The target is the small acid-soluble spore protein Tlp from Paenibacillaceae.

Target sequence: MAKPDNRADNAEKIQNAIDNTRDNIQATNDYLDEHADEINGEELHNLKHKNEKRKRAIEGFEAEYQDEKNQ

Starting nanobody, numbered sequentially along the chain: QVQLQESGGGLVQAGGSLRLSCAASGRTFSIYPMGWFRQAPGKEREFVATISASRGSTYYTDSVKGRFTISRDNAKNTVYLQMNSLKPDDTAVYYCAAGDSYGGDPSRLSPDAYWGQGTQVTVSS

This is the structural model for those sequences.
């Protein structure tokens, strides 16, 4: 949303980053489920690793969001 | 592992519209967040819009809000940028990109992001 429904503030940016990263995690999980019979072990490992990095990123974003909200 | 090709650029009068397309190769299109960036002559490349991989959450730079719409069609492995109410300041080469943001900043992509070759958009007054 723009100002008054736009995205100018740090908290809004952080929330958008969280939402987008959750969407990306879900897309990768759906792909893994849909293509289970076609995915070799290297691809599976790489995609799970990418999702673990995304999960760690969300933890950092959530902490940052709480800091911004409590300012 | 992903190849991207933009199309739909061209010359258009101010106030006009264009729709850019970015065709992607590979079965993994659906797992990539997608974005559009642009670079005017003599300027740094700047973020325009991004769309997430799953539910299509979107985010836009302030200067294009309300005028540009990013969308994706995973069945066609294609991402679009509908550009309305074009202004001369929108003149640039527009690049399609696939990959995660770096540090949660949509203006910065991870170093392993994939990029297209670009399509020229020229808006005359």
């Amino acid at each position: 949303m723009a100002k008054p429904d736009n995205r100018a503030d740090n908290a809004e940016k952080i929330q958008n980053a969280i939402d987008n990263t959750r969407d990306n995690i879900q897309a990768t999980n759906d792909y893994l489920d849909e293509h289970a019979d076609e995915i070799n072990g290297e691809e599976l490992h790489n995609l799970k690793h990418k999702n673990e990095k995304r999960k760690r990123a969300i933890e950092g974003f959530e902490a940052e969001y709480q800091d911004e909200k409590n300012q | 592992q992903v190849q991207l090709q933009e199309s739909g650029g061209g010359l258009v009068q101010a106030g006009g519209s264009l729709r850019l397309s970015c065709a992607a190769s590979g079965r993994t299109f659906s797992i990539y967040p997608m974005g559009w960036f642009r670079q005017a002559p003599g300027k740094e490349r700047e973020f325009v819009a991004t769309i997430s991989a799953s539910r299509g959450s979107t985010y836009y730079t302030d200067s294009v809000k309300g005028r540009f719409t990013i969308s994706r069609d995973n069945a066609k492995n294609t991402v679009y940028l509908q550009m309305n109410s074009l202004k001369p300041d929108d003149t640039a080469v527009y690049y399609c990109a696939a990959g995660d943001s770096y540090g949660g900043d949509p203006s910065r992509l991870s170093p392993d992001a994939y990029w297209g070759q670009g399509t020229q958009v020229t808006v005359s007054s």

All structures and binding effects here are computed rather than measured, and may be mistaken.

## Mutant 1: positions 53, 54 and 59

Given Ala53→Gly + Ser54→Arg + Tyr59→Phe, the mutant is expected to bind less well than the running best, the starting nanobody. In that design's CDR2, Ala53 makes a backbone hydrogen bond to target Asn24, Ser54 rests against target Asp23 and Ala27, and Tyr59 lies on target Lys13 and Asn16. Glycine may loosen the loop, but the mutant cannot be placed reliably, so the cause stays open.

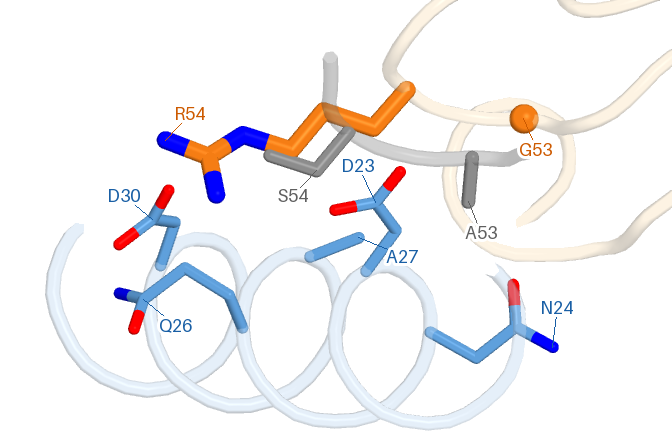
Ser54→Arg and Ala53→Gly are shown near target Asp23, Asn24 and Ala27, with old side chains gray, new ones orange and target residues blue. In every panel, a dashed line is a polar contact in that particular model; the text follows the consensus of the predictions, so the two can differ.

## Mutant 2: positions 33, 52 and 54

Predicted affinity following Pro33→Tyr + Ser52→Asn + Ser54→Ile decreases relative to the running best. Pro33 of CDR1 originally touches target Asn24, while Ser52 hydrogen-bonds to target Asp23. All three replacements are larger and might crowd the target helix, although no dependable model emerges to test this.

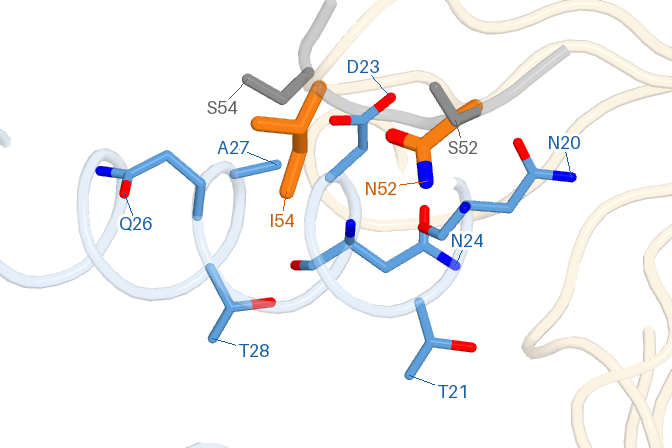
Ser54→Ile and Ser52→Asn are laid onto the earlier pose, near target Asn20, Asp23 and Ala27.

## Mutant 3: position 28

Modelled binding by the Thr28→Arg mutant resembles that of the running best. In CDR1, arginine keeps threonine's contact with target Tyr31 and adds a salt bridge to target Glu43. Exposed ion pairs often barely repay the cost of shedding water, which may be why this one brings no clear gain. The starting design stays.

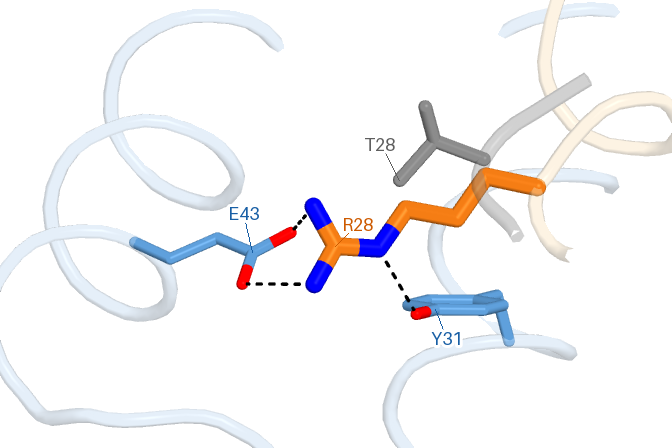
Thr28→Arg is shown with target Tyr31 and Glu43.

## Mutant 4: positions 30 and 59

Adding Ser30→Thr + Tyr59→Arg to the binder should make binding weaker. Ser30 only grazes target Ala27 and Tyr31, whereas Tyr59 lies against target Lys13 and Asn16. An arginine there could be repelled by the lysine, but the mutant's position is uncertain and neither substitution is tested alone.

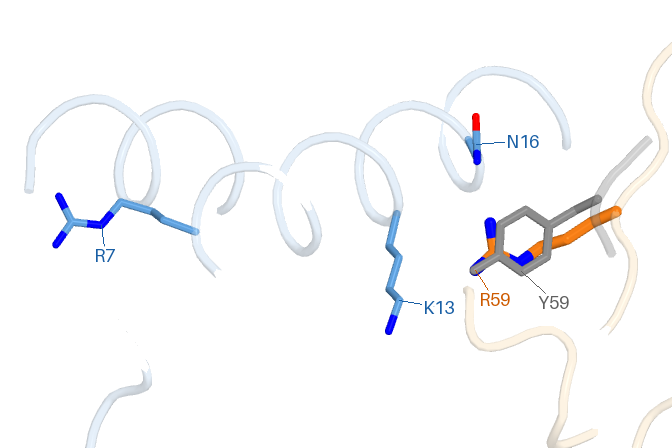
Tyr59→Arg is shown near target Arg7, Lys13 and Asn16.

## Mutant 5: positions 54 and 59

With Ser54→Phe + Tyr59→His, binding is expected to stay level with the running best. Phe54 spreads over target Asp23, Gln26, Ala27 and Asp30, and the binder's backbone at positions 53 to 55 now hydrogen-bonds to that Asp23. However, His59 only brushes the target, Ser52 leaves target Asn20, and Ala53 leaves target Asn24. Gains and losses plausibly cancel, and neither substitution is kept.

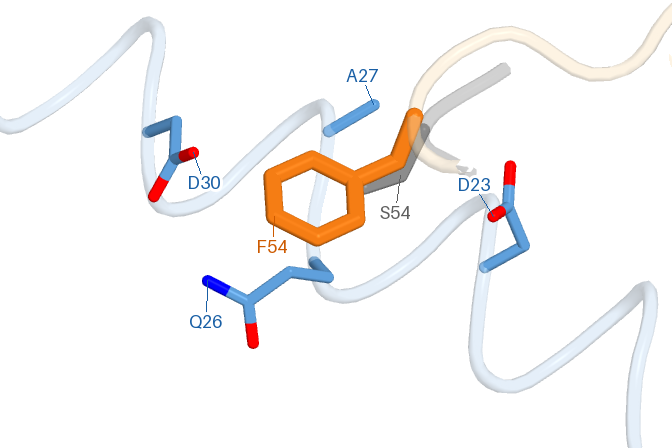
Ser54→Phe is shown with target Asp23, Gln26, Ala27 and Asp30.

## Mutant 6: positions 53 and 101

Computationally, the binder carrying Ala53→Pro + Ser101→Leu compares favorably with the running best. Pro53 trades alanine's contacts with target Asn24 for a seat on target Asp23 and Ala27. In CDR3, Leu101 reaches target Asn20, where serine had no lasting partner.

The binder also shifts: Arg27 meets target His35, and Ser54 gains contact with target Gln26 and a backbone hydrogen bond to target Asp23. Ser57 loses its bond to that aspartate, and Ser52 leaves target Asn20. Proline may stiffen CDR2 while leucine buries more surface, but their shares cannot be separated. This mutant becomes the running best.

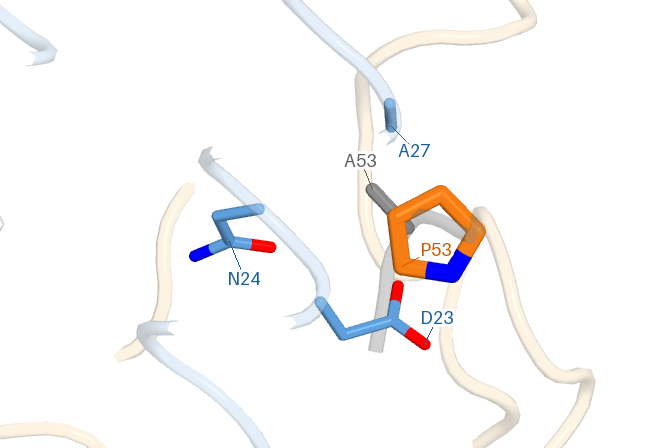
Ala53→Pro is shown with target Asp23, Asn24 and Ala27.

## Mutant 7: positions 59 and 104

Given Tyr59→Phe + Gly104→Asp, predicted binding falls far short of the running best. In the shifted arrangement, both Tyr59 and the Gly104 backbone hydrogen-bond to target Asn20. Phenylalanine lacks the hydroxyl, and aspartate adds bulk and charge to CDR3. No trustworthy complex results, perhaps because both bonds are disturbed.

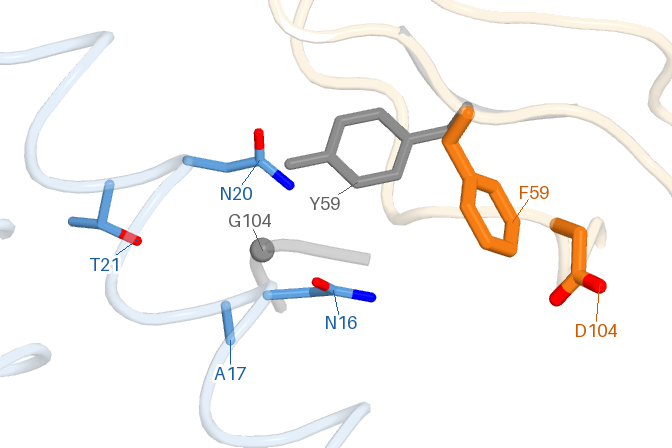
Gly104→Asp and Tyr59→Phe are laid onto the earlier pose, near target Asn16, Ala17 and Asn20.

## Mutant 8: positions 52, 53 and 102

Computed affinity following Ser52→Arg + Pro53→Arg + Tyr102→Arg drops sharply from the running best. Ser52 and Pro53 sit close against target Asp23, while Tyr102 has no regular partner. Arginine complements aspartate in charge but may be too long for this spot. The mutant's placement is too uncertain to confirm that.

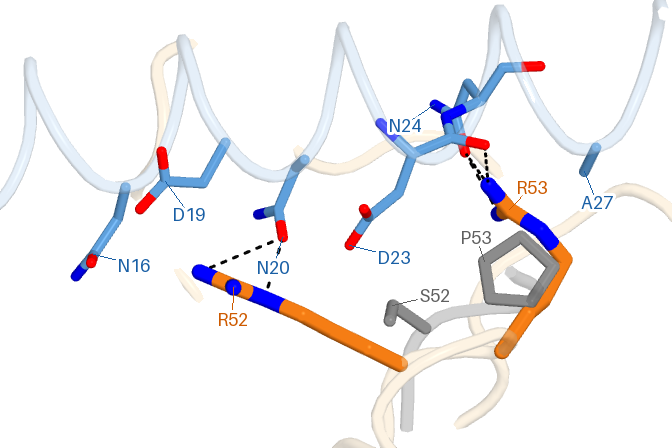
Ser52→Arg and Pro53→Arg are shown near target Asn20, Asp23 and Ala27.

## Mutant 9: position 103

Predicted binding by the Gly103→Lys mutant is much like that of the running best. Either residue makes only glancing contact with target Ala17 and Phe61, so the lysine probably remains mostly in solvent. It is not retained.

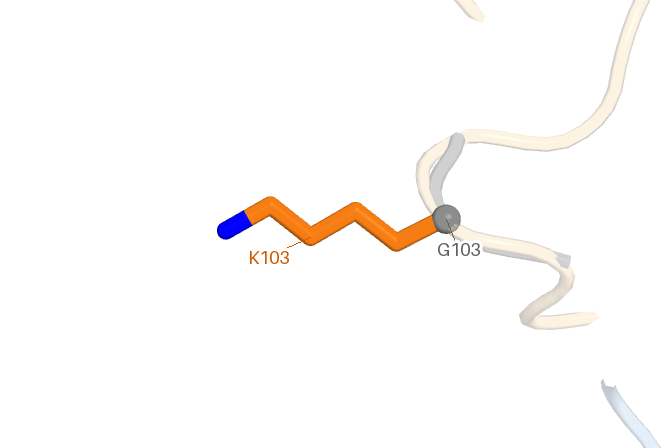
Gly103→Lys is shown, with no target residue near enough to be drawn.

## Mutant 10: position 52

Adding Ser52→Thr to the binder should make binding tighter. Threonine, like serine, touches target Asp23 and hydrogen-bonds to it, so the contacts do not explain the gain. Its extra methyl group may fill a little space or hold the hydroxyl in position. Thr52 joins the running best.

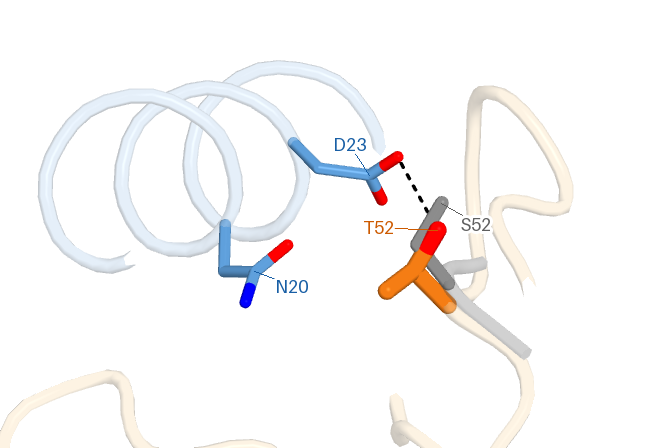
Ser52→Thr is shown with target Asn20 and Asp23.

## Mutant 11: positions 54 and 59

With Ser54→Asp + Tyr59→Asn, binding is expected to decrease greatly relative to the running best. Ser54 lies against target Asp23, Gln26 and Ala27, with target Asp30 nearby, so another carboxylate could be repelled. Asparagine may also be too short to replace the bond from Tyr59 to target Asn20. Both are inferences, as the model finds no convincing fit.

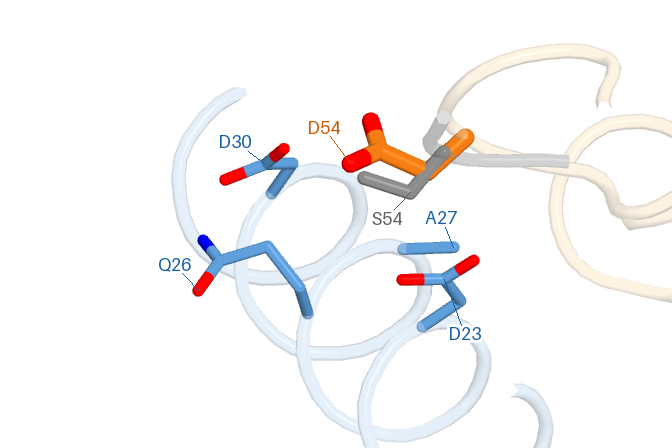
Ser54→Asp is shown near target Asp23, Gln26, Ala27 and Asp30.

## Mutant 12: positions 30, 33 and 53

Computationally, the binder carrying Ser30→Asp + Pro33→Leu + Pro53→Arg compares very unfavorably with the running best. Ser30 and Pro33 hardly reach the target, whereas Pro53 rests on target Asp23 and Ala27. As in mutant 8, Arg53 accompanies an unresolved complex, which suggests a poor fit there without isolating it.

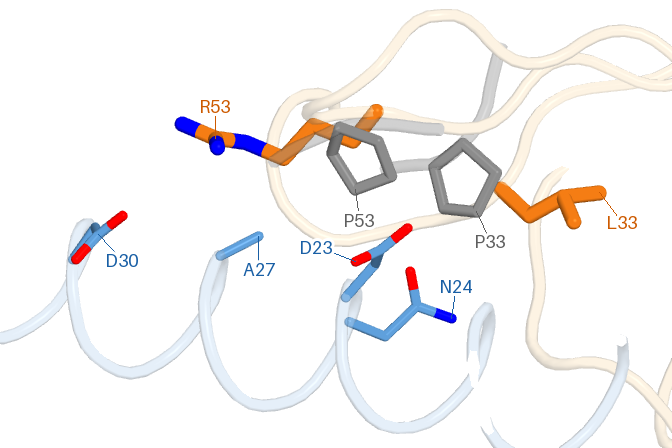
Pro53→Arg and Pro33→Leu are shown near target Asp23, Asn24 and Ala27.

## Mutant 13: positions 28, 33 and 109

Given Thr28→Arg + Pro33→Ala + Leu109→Met, the mutant is expected to surpass the running best in binding. Arg28 keeps the contact with target Tyr31, forms a salt bridge to target Glu43 and extends to target Leu47. Ala33 gives up a faint touch on target Asn24, and position 109 has no steady partner before or after.

Arginine alone made no clear difference in mutant 3. The since-shifted binder may suit it better, or the other substitutions may help indirectly. All three pass into the running best.

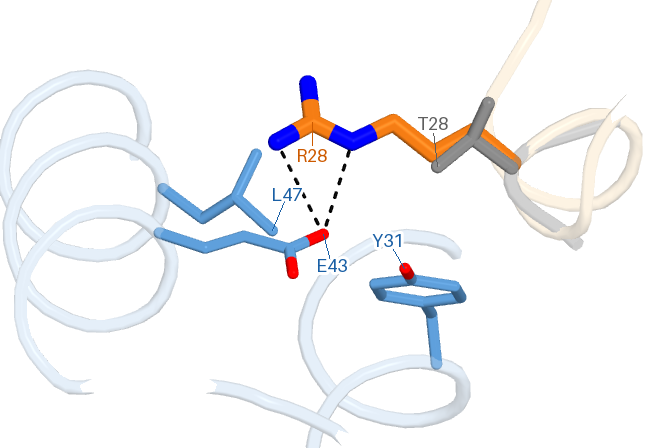
Thr28→Arg is shown with target Tyr31, Glu43 and Leu47.

## Mutant 14: positions 102 and 103

Predicted affinity following Tyr102→Glu + Gly103→Lys is maintained at about the level of the running best. Neither residue at 102 holds onto the target, and Lys103 again just skims target Ala17 and Phe61. This part of CDR3 seems to tolerate charge without profiting from it, and the running best is unchanged.

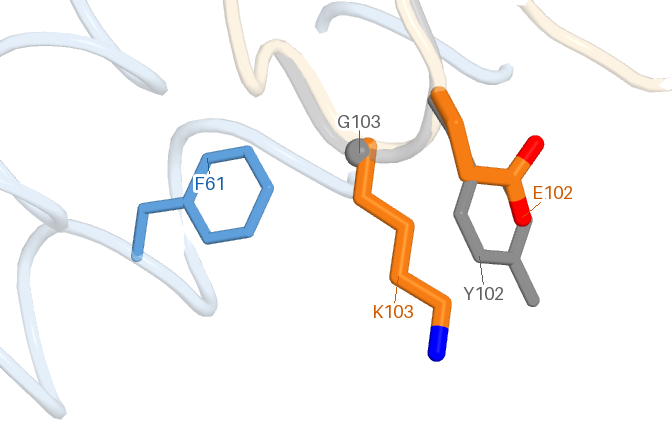
Gly103→Lys and Tyr102→Glu are shown with target Phe61.

## Mutant 15: positions 31, 59 and 100

Modelled binding by the Ile31→Leu + Tyr59→Val + Asp100→Arg mutant trails far behind that of the running best. Asp100 normally forms salt bridges with target Lys50 and Arg54 and a hydrogen bond with target Asn24, so reversing its charge probably brings repulsion. Valine cannot reproduce the Tyr59 bond to target Asn20, and leucine reshapes the contact with target Tyr31. Without a credible structure, the loss cannot be apportioned.

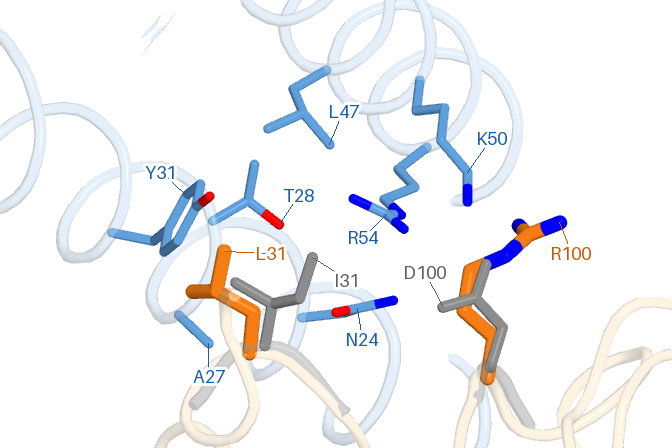
Asp100→Arg and Ile31→Leu are laid onto the earlier pose, near target Tyr31, Lys50 and Arg54.

## Mutant 16: positions 27, 30 and 54

Adding Arg27→Lys + Ser30→Asn + Ser54→Arg to the binder should make binding much weaker. Arg27 hydrogen-bonds to target Tyr31, lies against target His35 and Glu38, and pairs with target Glu43; lysine manages only a salt bridge to that Glu38. Asn30 remains peripheral. The binder's Arg54 gains a salt bridge to target Asp30, and Arg55 settles against target Asp23, but Thr52 loses its hold on that Asp23. The new ion pairs apparently cannot make up for these losses.

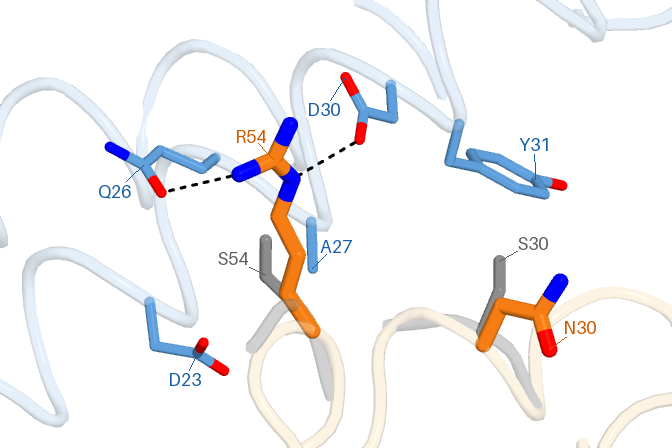
Ser54→Arg and Ser30→Asn are shown with target Asp23, Gln26, Ala27 and Asp30.

## What the target wants

The best design overall is mutant 13, predicted to bind far better than the starting nanobody, with a confidently modelled interface. It carries Thr28→Arg + Pro33→Ala + Ser52→Thr + Ala53→Pro + Ser101→Leu + Leu109→Met.

Final sequence: QVQLQESGGGLVQAGGSLRLSCAASGRRFSIYAMGWFRQAPGKEREFVATITPSRGSTYYTDSVKGRFTISRDNAKNTVYLQMNSLKPDDTAVYYCAAGDLYGGDPSRMSPDAYWGQGTQVTVSS

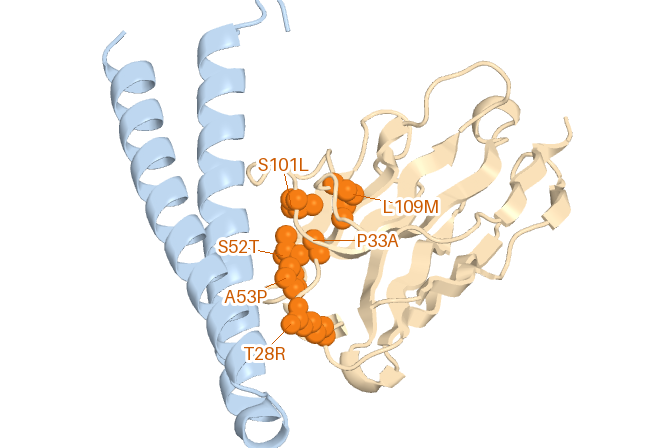
The final complex is shown with the target pale blue, the binder pale orange and the side chains that differ from the start as orange spheres.

In CDR1, the predictions favor arginines at 27 and 28, which lie on target Tyr31 and pair with target Glu43, alongside a hydrophobic Ile31. In CDR2 they favor compact residues against target Asp23 and Ala27: threonine at 52, proline at 53 and serine at 54, although phenylalanine is tolerated there in one combination. Target Asn20 is best served by the hydroxyl-bearing ring of Tyr59, the nonpolar Leu101 and the backbone of Gly104. Position 100 calls for an acid facing target Lys50 and Arg54.

The predictions argue against arginine at 52 to 54, aspartate at 54 or 104, lysine at 27, a positive charge at 100 and, in most cases, replacing Tyr59. These warnings all come from combined substitutions, so each is provisional. Positions 102 and 103 accept some change but show no predicted reward, and an added salt bridge does not by itself promise a better design.